# Minibinder changes at a bacterial methyltransferase surface

The binder covered an exposed strand of a bacterial methyltransferase, together with the helices and loops on either side. Its third strand paired with the target's strand, its second strand reached toward one flanking helix, and its first helix lay against the other. Structures and binding effects here were all model predictions, and experiments might show otherwise.

Target sequence: MKTSIVGGEFKNRSLVSPKTNEVRPLSSRVRKSLMDIVGSRVIECTLLDLFAGIGSVSIEFLSRGAKSVISVEKNPKIASFLKKNLENFNLLNRCTILNYSVEKFLLNCHDIKFDIIYMDPPFSYDLEKLLQIFSNFEGYHKKSMFILHHFFKYKPKEKLGYWKMLDSRTYSSNSITFYAPEDSIDD

Starting binder sequence: MTIEFKLFGQSVKIEVFERDDGRISVFVIVIDDGDDDDEDARRLFRFVSRLLEVRDLSEFRRLLRR

Structure prediction before any mutation:
């Protein structure tokens, strides 16, 4: 399995990954489409990468000008590959790794505000419970964006607490759904 | 510089990157080692929040003395 950065400073550089099937990085085509939609919002953004895996999305954002990333990955073996990839790209000084449960993080960290929040749980995950927890997460401001990667047959709600759906795109069996805080629309 | 310690029952590792002008940036790893309660987790993430705002080595050392 070969995962490469699609654009920016690190275009065409490859990530190292474990030999197991515990990690399913977002395909390069879907990741390119994600970044095209994010557009200039990536520049100097603070990213929260939930279920970060080996760091393909985290590094893609940094490659295109993100200021910093907090990457949350519960699996300690996968988190070690995440650290190795960040180290290989000389990106450690712009990153925080939380080898931590995403749900525990969302329930307990409210003092850090993020410009972009990306969430890519395994398709077997209880997404309804996770999104209920996320709907109470306060780590955003009125111009933040929440991006959910999910199985195409899952139909996310138009509203998630204070978040309102802006768009949803489907790529074969994968969907990416974009939310903004409800008050951002009135400005 | 690399510092490793336990805080509120969690393992924390910090690598400090120092610029010539005296500014720093940090790389932080937090590892959930056990059954900390919600209050311990909140204290930890408040510390992480403050750590990520540190601008120089003097501020960093001041934060660690707490």
């Amino acid at each position: 399995m070969k995962t490469s950065i699609v654009g920016g400073e690190f275009k065409n550089r490859s990530l190292v990954s474990p030999k197991t099937n515990e990690v399913r990085p977002l395909s390069s085509r879907v990741r390119k489409s994600l970044m095209d939609i994010v557009g200039s919002r990536v520049i100097e953004c603070t990213l929260l990468d939930l279920f970060a895996g080996i760091g393909s999305v985290s590094i893609e954002f940094l490659s295109r000008g993100a200021k910093s990333v907090i990457s949350v990955e519960k699996n300690p073996k996968i988190a070690s590959f995440l650290k190795k990839n960040l180290e290989n790209f000389n990106l450690l000084n712009r990153c925080t790794i939380l080898n931590y449960s995403v749900e525990k993080f969302l329930l307990n960290c409210h003092d850090i505000k993020f410009d972009i929040i990306y969430m890519d749980p395994p398709f077997s995950y209880d997404l309804e419970k996770l999104l209920q927890i996320f709907s109470n997460f306060e780590g955003y401001h009125k111009k933040s964006m929440f991006i959910l990667h999910h199985f195409f047959k899952y139909k996310p709600k138009e509203k998630l607490g204070y978040w309102k759906m802006l768009d949803s795109r489907t790529y074969s069996s994968n969907s990416i759904t974009f939310y903004a805080p409800e008050d951002s629309i009135d400005d | 510089m690399t510092i490793e310690f336990k805080l509120f029952g969690q393992s924390v590792k910090i690598e400090v990157f120092e610029r010539d002008d005296g500014r720093i940036s940090v790389f932080v790893i937090v590892i959930d080692d056990g059954d900390d309660d919600d209050e311990d987790a909140r204290r930890l993430f408040r510390f992480v929040s403050r750590l990520l705002e540190v601008r120089d080595l003097s501020e960093f050392r001041r934060l660690l003395r707490r």

Each candidate was made from the working design, the best so far, and compared with it. All changes were in the binder.

## S to L at position 25

Changing S to L at position 25 was predicted to be highly detrimental to binding. The serine, on the third strand, had only grazed target N93, and with leucine the binder could not be placed reliably. A greasy side chain may be unwelcome beside this polar residue, though so faint a contact hardly explains the size of the loss.

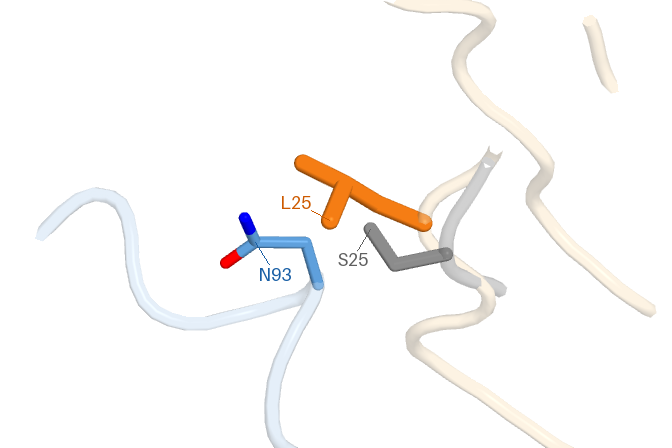
S to L at position 25 beside target N93, overlaid on the earlier pose, with the old side chain gray, the new one orange and the target blue. Only one of the repeated predictions is pictured each time, with dashes for its possible hydrogen bonds; only those that persist from model to model count as bonds in the text.

## F to L at position 27

With F changed to L at position 27, the binder was predicted to hold the target more loosely. The third-strand phenylalanine had rested against target K83, L92, C95 and I97. Leucine kept only L92 and I97, although binder S25 moved against target N93. The broad ring probably filled this largely nonpolar patch better.

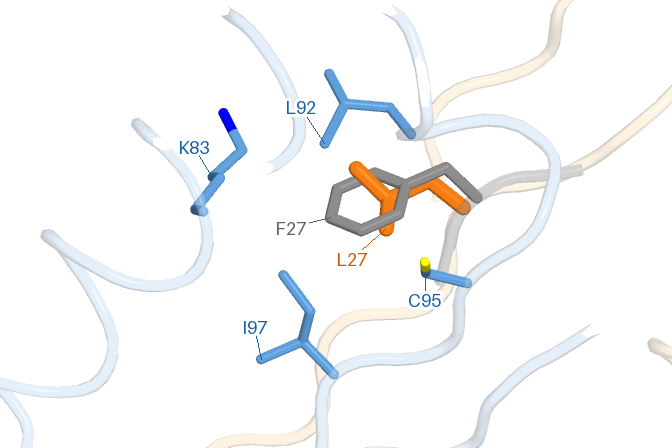
F to L at position 27, with target K83, L92, C95 and I97.

## I to M at position 29, I to V at position 31, S to A at position 49

Changing I to M at position 29, I to V at position 31 and S to A at position 49 left the binder better able to bind in the prediction. On the third strand, methionine kept the contact with target K83 and also reached I97, while valine sat more closely against target N99. In the first helix, alanine added target D111 to the existing I112 contact, and binder R42 gained a hydrogen bond to target N108.

A closer fit may have helped, but no single change could be credited. This candidate became the working design.

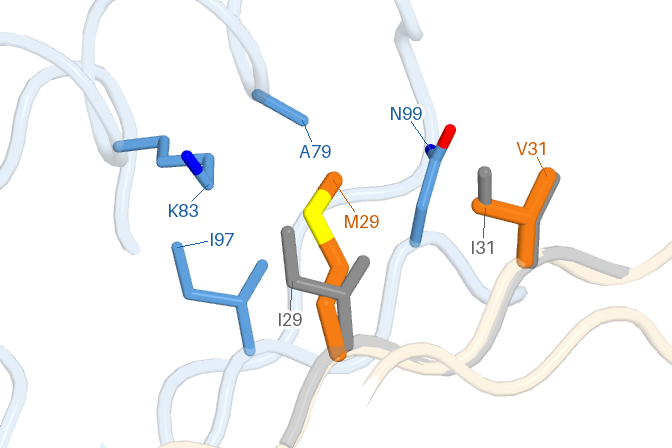
I to M at position 29 and I to V at position 31, with target A79, K83, I97 and N99.

## D to Q at position 32

Changing D to Q at position 32 made a tighter predicted binder than the working design. This loop residue, just past the third strand, kept its backbone pairing with target N99 and its contact with Y100. It traded a salt bridge to target K104 for a hydrogen bond to the backbone of S101, which glutamine's longer, neutral amide may be well suited to reach.

Binder D36 gained a backbone hydrogen bond to target K104, and binder L44 met target Y100. These gains apparently outweighed the loss of binder Q10's contact with Y100 and binder R42's hydrogen bond to target N108. The change was carried forward.

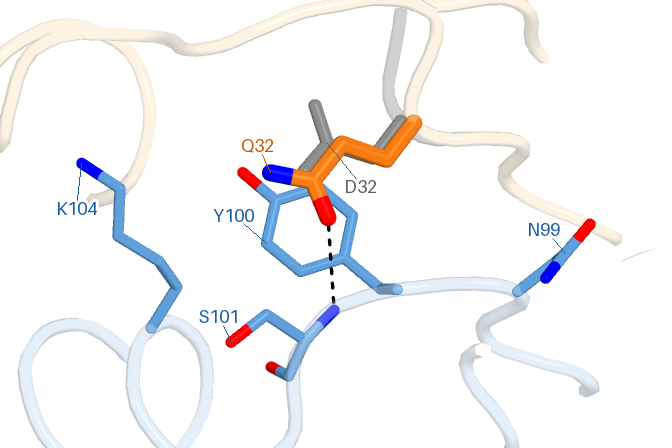
D to Q at position 32, with target N99, Y100, S101 and K104.

## M to L at position 29

For binding, changing M to L at position 29 was predicted to be neutral. Leucine stayed against target I97 but no longer met K83, suggesting that a nonpolar side chain need not touch both. The working design kept methionine.

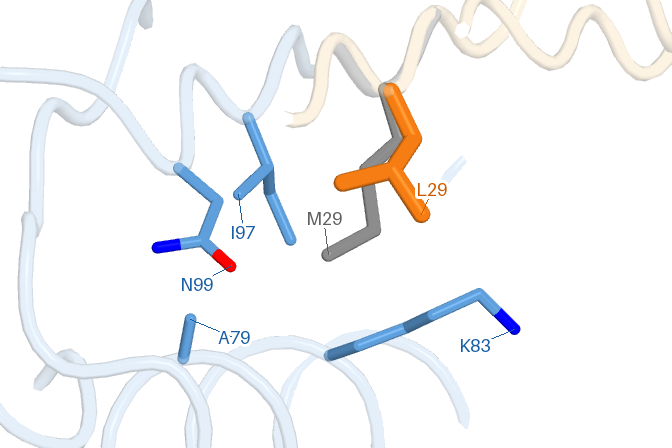
M to L at position 29, with target A79, K83, I97 and N99.

## V to I at position 28

With V changed to I at position 28, the binder was expected to bind much as before. Both third-strand residues leaned on target T96 and made a backbone hydrogen bond with I97. Both are beta-branched and suit a strand, and the extra carbon found no new partner. Valine stayed.

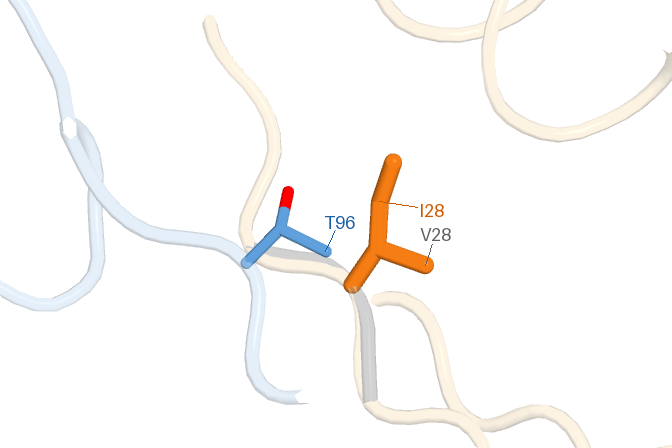
V to I at position 28, with target T96.

## L to R at position 52

Changing L to R at position 52 left the binder about as able to bind in the model. The first-helix leucine had brushed target I70, T96 and I112. Arginine lay against I70 and hydrogen-bonded to target S68, but binder V28 lost touch with target T96. Gain and loss may have cancelled, and the change was not kept.

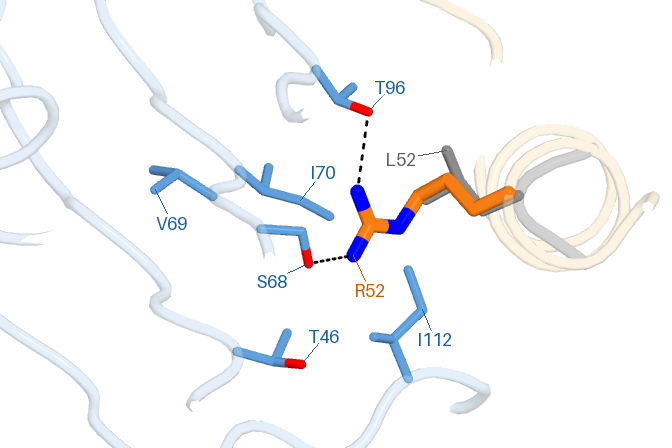
L to R at position 52, with target S68, I70, T96 and I112.

## D to L at position 38, R to G at position 42, V to H at position 48

Together, D to L at position 38, R to G at position 42 and V to H at position 48 made a far looser predicted binder, with no dependable placement on the target. In the first helix, D38 had formed a salt bridge with target K104 and a hydrogen bond with N108, R42 had lain against target N108 and H110, and V48 had no lasting target partner.

Leucine cannot make those polar bonds, glycine tends to destabilize helices, and histidine might have disturbed the binder's own fold. Any of these could have contributed.

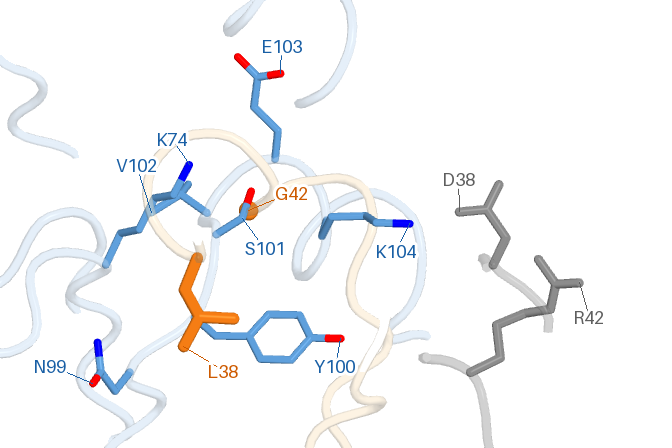
D to L at position 38 and R to G at position 42, overlaid on the earlier pose, with target residues including Y100, S101 and K104.

## K to E at position 13

Changing K to E at position 13 was computed to be neutral for binding. On the second strand, it replaced a positive charge near target K83 with a salt bridge. However, binder E15 lost its own bridge to K83, and binder M29 lost contact with that lysine. The bridge seems simply to have moved, and the change was not kept.

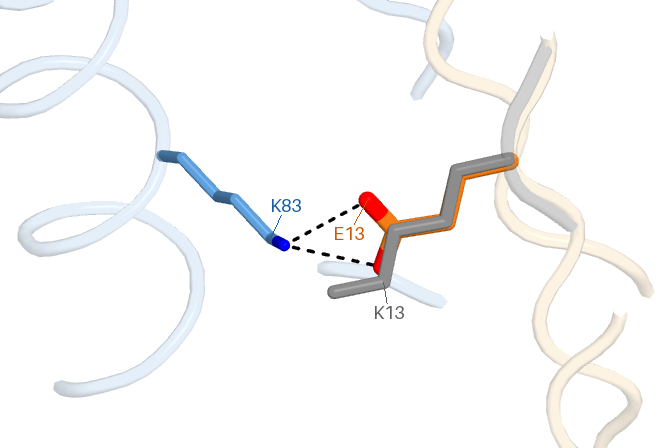
K to E at position 13, with target K83.

## V to I at position 28, M to L at position 29, V to A at position 54

With V to I at position 28, M to L at position 29 and V to A at position 54, the binder was predicted to bind about as before. Both strand positions kept their target partners, with leucine this time touching K83 as well as I97. Loop position 54 stayed clear of the target, and binder E15 lost its bridge to K83. The result matched the single changes at 28 and 29, and the working design stood.

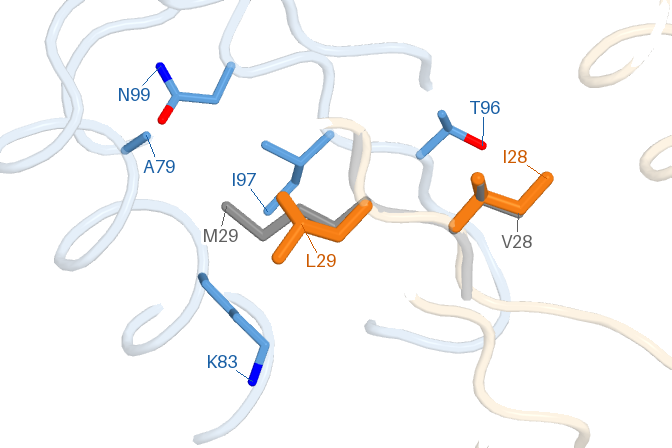
V to I at position 28 and M to L at position 29, with target K83, T96 and I97.

## D to E at position 38, R to K at position 42, F to Q at position 45

Changing D to E at position 38, R to K at position 42 and F to Q at position 45 was predicted to leave the binder less able to bind. Glutamate kept the charge but lost the bonds to target K104 and N108, and lysine touched target N108 but not H110. The first-helix phenylalanine had nestled among target L98, Y100, F105, N108 and C109, whereas glutamine reached only F105 and C109. Binder V30 also parted from target Y100.

A polar amide probably suited this hydrophobic hollow poorly, though its share of the loss was not isolated.

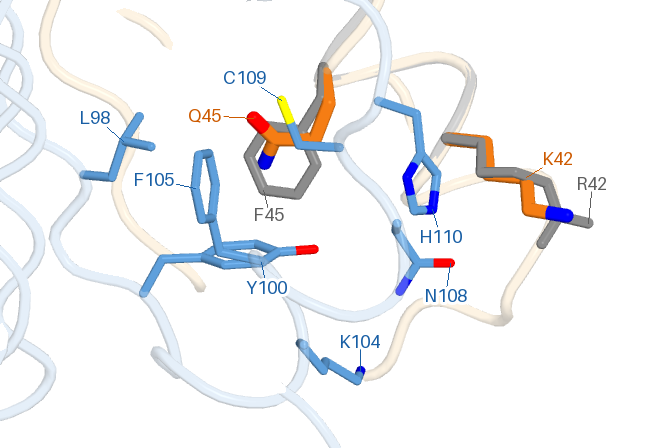
F to Q at position 45 and R to K at position 42, with target L98, Y100, F105, N108, C109 and H110.

## F to N at position 17, A to R at position 41, L to I at position 44

The combination of F to N at position 17, A to R at position 41 and L to I at position 44 gave a looser predicted binder. On the second strand, asparagine gave up the ring's contacts with target L92 and N93. In the helix, arginine added target Y100 and K104 to alanine's N108 contact but brought positive charge near K104, while isoleucine only skimmed Y100.

Binder D36 lost its bonds to target K104, and binder D38 no longer rested on target N108. Lost packing and charge repulsion were both plausible causes.

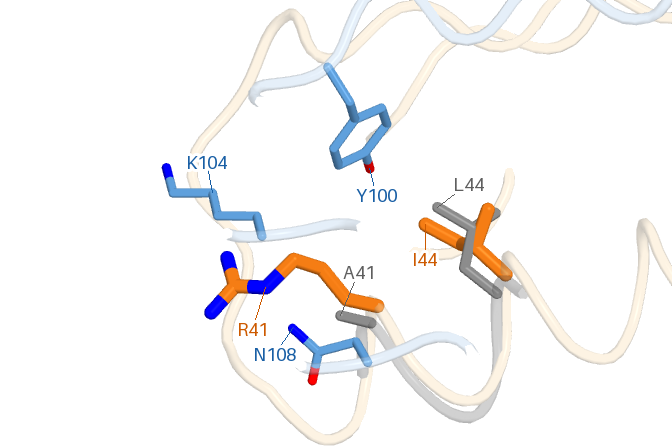
A to R at position 41 and L to I at position 44, with target Y100, K104 and N108.

## L to K at position 44

Changing L to K at position 44 was predicted to be severely detrimental to binding. Leucine had rested against the ring of target Y100, and with lysine no trustworthy complex emerged. A charge here may have disrupted nonpolar packing, either against the target or within the binder.

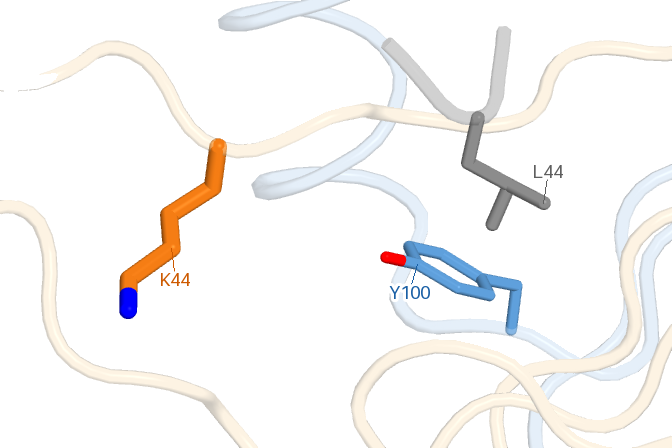
L to K at position 44, overlaid on the earlier pose, with target Y100.

## F to M at position 27, D to I at position 36, D to T at position 38

With F to M at position 27, D to I at position 36 and D to T at position 38, the binder was expected to bind more loosely. Methionine kept target L92 but lost K83 and I97. Replacing the loop and helix aspartates removed their salt bridges to target K104 and their hydrogen bonds to Y100, K104 and N108.

Binder Q10 gained a hydrogen bond to target Y100, while binder V28 lost target T96. With both ends of the interface altered, the loss could not be assigned to either.

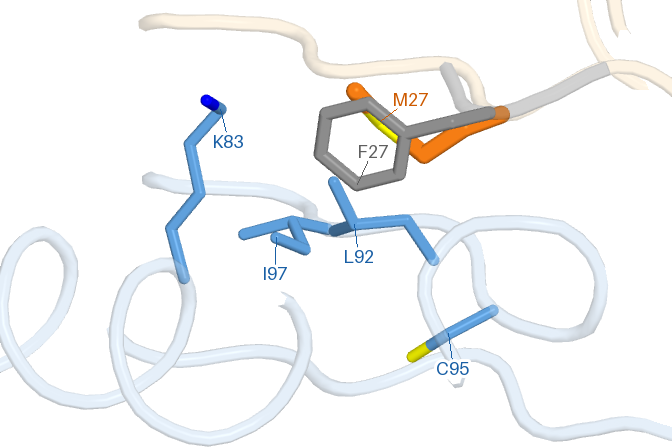
F to M at position 27, with target K83, L92, C95 and I97.

## S to F at position 25, F to K at position 27, V to M at position 30

Changing S to F at position 25, F to K at position 27 and V to M at position 30 left the modelled binder far less able to bind. The new phenylalanine found no stable partner, and lysine retained only target L92. Methionine preserved valine's backbone bonds to target I97 and N99 and its contacts with L98 and Y100.

Binder E15, F17 and L44 lost their links to target K83, L92 and Y100, respectively. Earlier single changes made positions 25 and 27 the likelier causes, without clearing position 30.

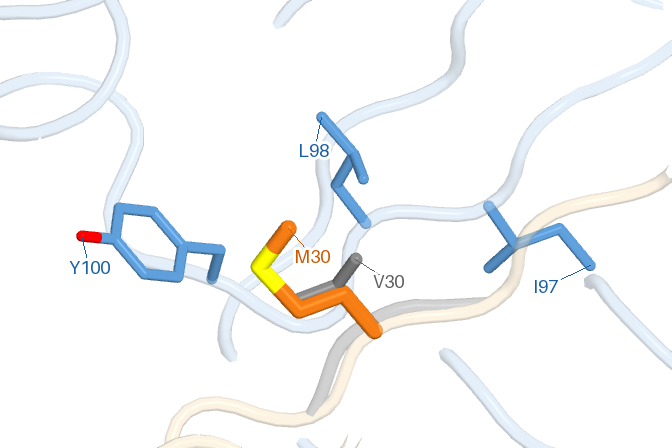
V to M at position 30, with target I97, L98 and Y100.

## F to I at position 27, M to S at position 29, F to L at position 45

Together, F to I at position 27, M to S at position 29 and F to L at position 45 made a much looser predicted binder. Isoleucine touched target L92 and N93 but left K83 and I97, serine scarcely reached I97, and leucine lost target L98 and Y100.

Binder R42 regained its hydrogen bond to target N108, but binder E15 and F17 lost their hold on target K83, L92 and N93. Shrinking three nonpolar side chains at once probably left the interface underfilled.

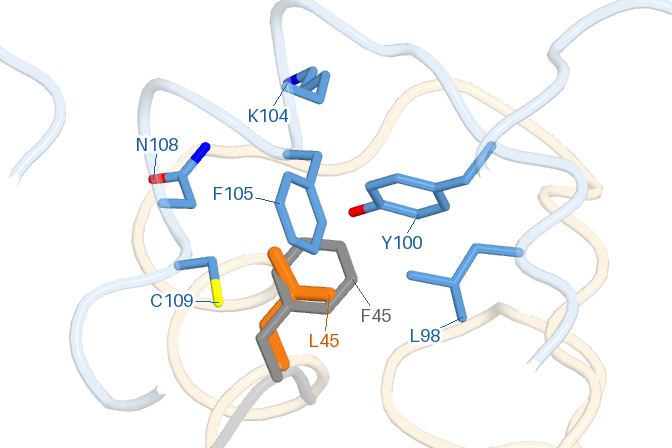
F to L at position 45, with target L98, Y100, F105, N108 and C109.

## S to E at position 25

For binding, S to E at position 25 was predicted to be neutral. Glutamate lay against target N93 and hydrogen-bonded to it, while binder E15 lost its bridge to target K83. Set beside the leucine and phenylalanine candidates, this suggested that polarity mattered more here than small size. Serine was retained.

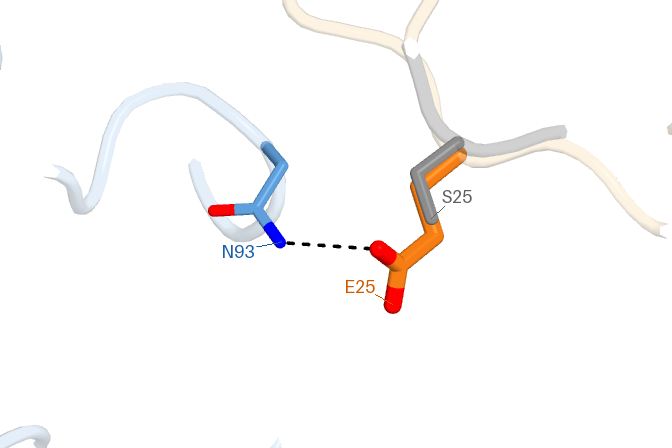
S to E at position 25, with target N93.

## E to R at position 15

With E changed to R at position 15, the binder was computed to bind much as before. The second-strand glutamate had bridged to target K83 while sitting near the similarly charged E87. Arginine bridged to E87 instead. Either charge could apparently find a partner on this helix, and the change was not kept.

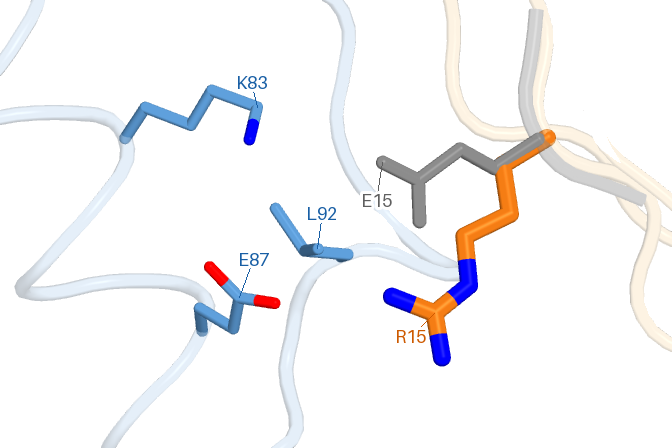
E to R at position 15, with target K83, E87 and L92.

## The final design

The best design overall carried I to M at position 29, I to V at position 31, D to Q at position 32 and S to A at position 49. It was predicted to bind far better than the start, with a confidently modelled interface.

Final binder sequence: MTIEFKLFGQSVKIEVFERDDGRISVFVMVVQDGDDDDEDARRLFRFVARLLEVRDLSEFRRLLRR

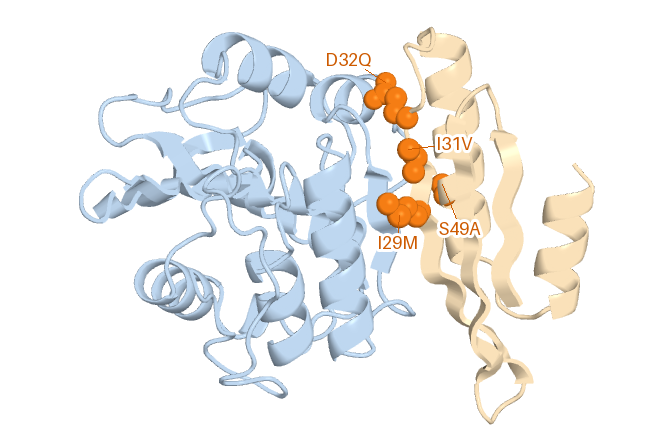
The whole final complex, with the target pale blue, the binder pale orange and side chains that differ from the start as orange spheres.

## What this target wants from a binder

The predictions favored a strand whose backbone, at binder positions 28, 30 and 32, paired with target I97 and N99. Valine or isoleucine served at 28, methionine or leucine at 29, and glutamine outperformed aspartate at 32 while reaching target S101.

On either side, they favored broad nonpolar contact: binder F27 against target K83, L92 and I97, binder L44 against target Y100, and binder F45 in the hollow around target L98 and F105. Binder F17 and the aspartates at 36 and 38, which engaged target K104, also looked worth keeping. The evidence for those three and for F45 came only from combined changes.

The predictions argued against a greasy residue at binder position 25, a smaller side chain at 27 and lysine at 44. New polar bonds from binder positions 13, 15, 25 and 52 brought no clear predicted gain, and each came with the loss of another contact.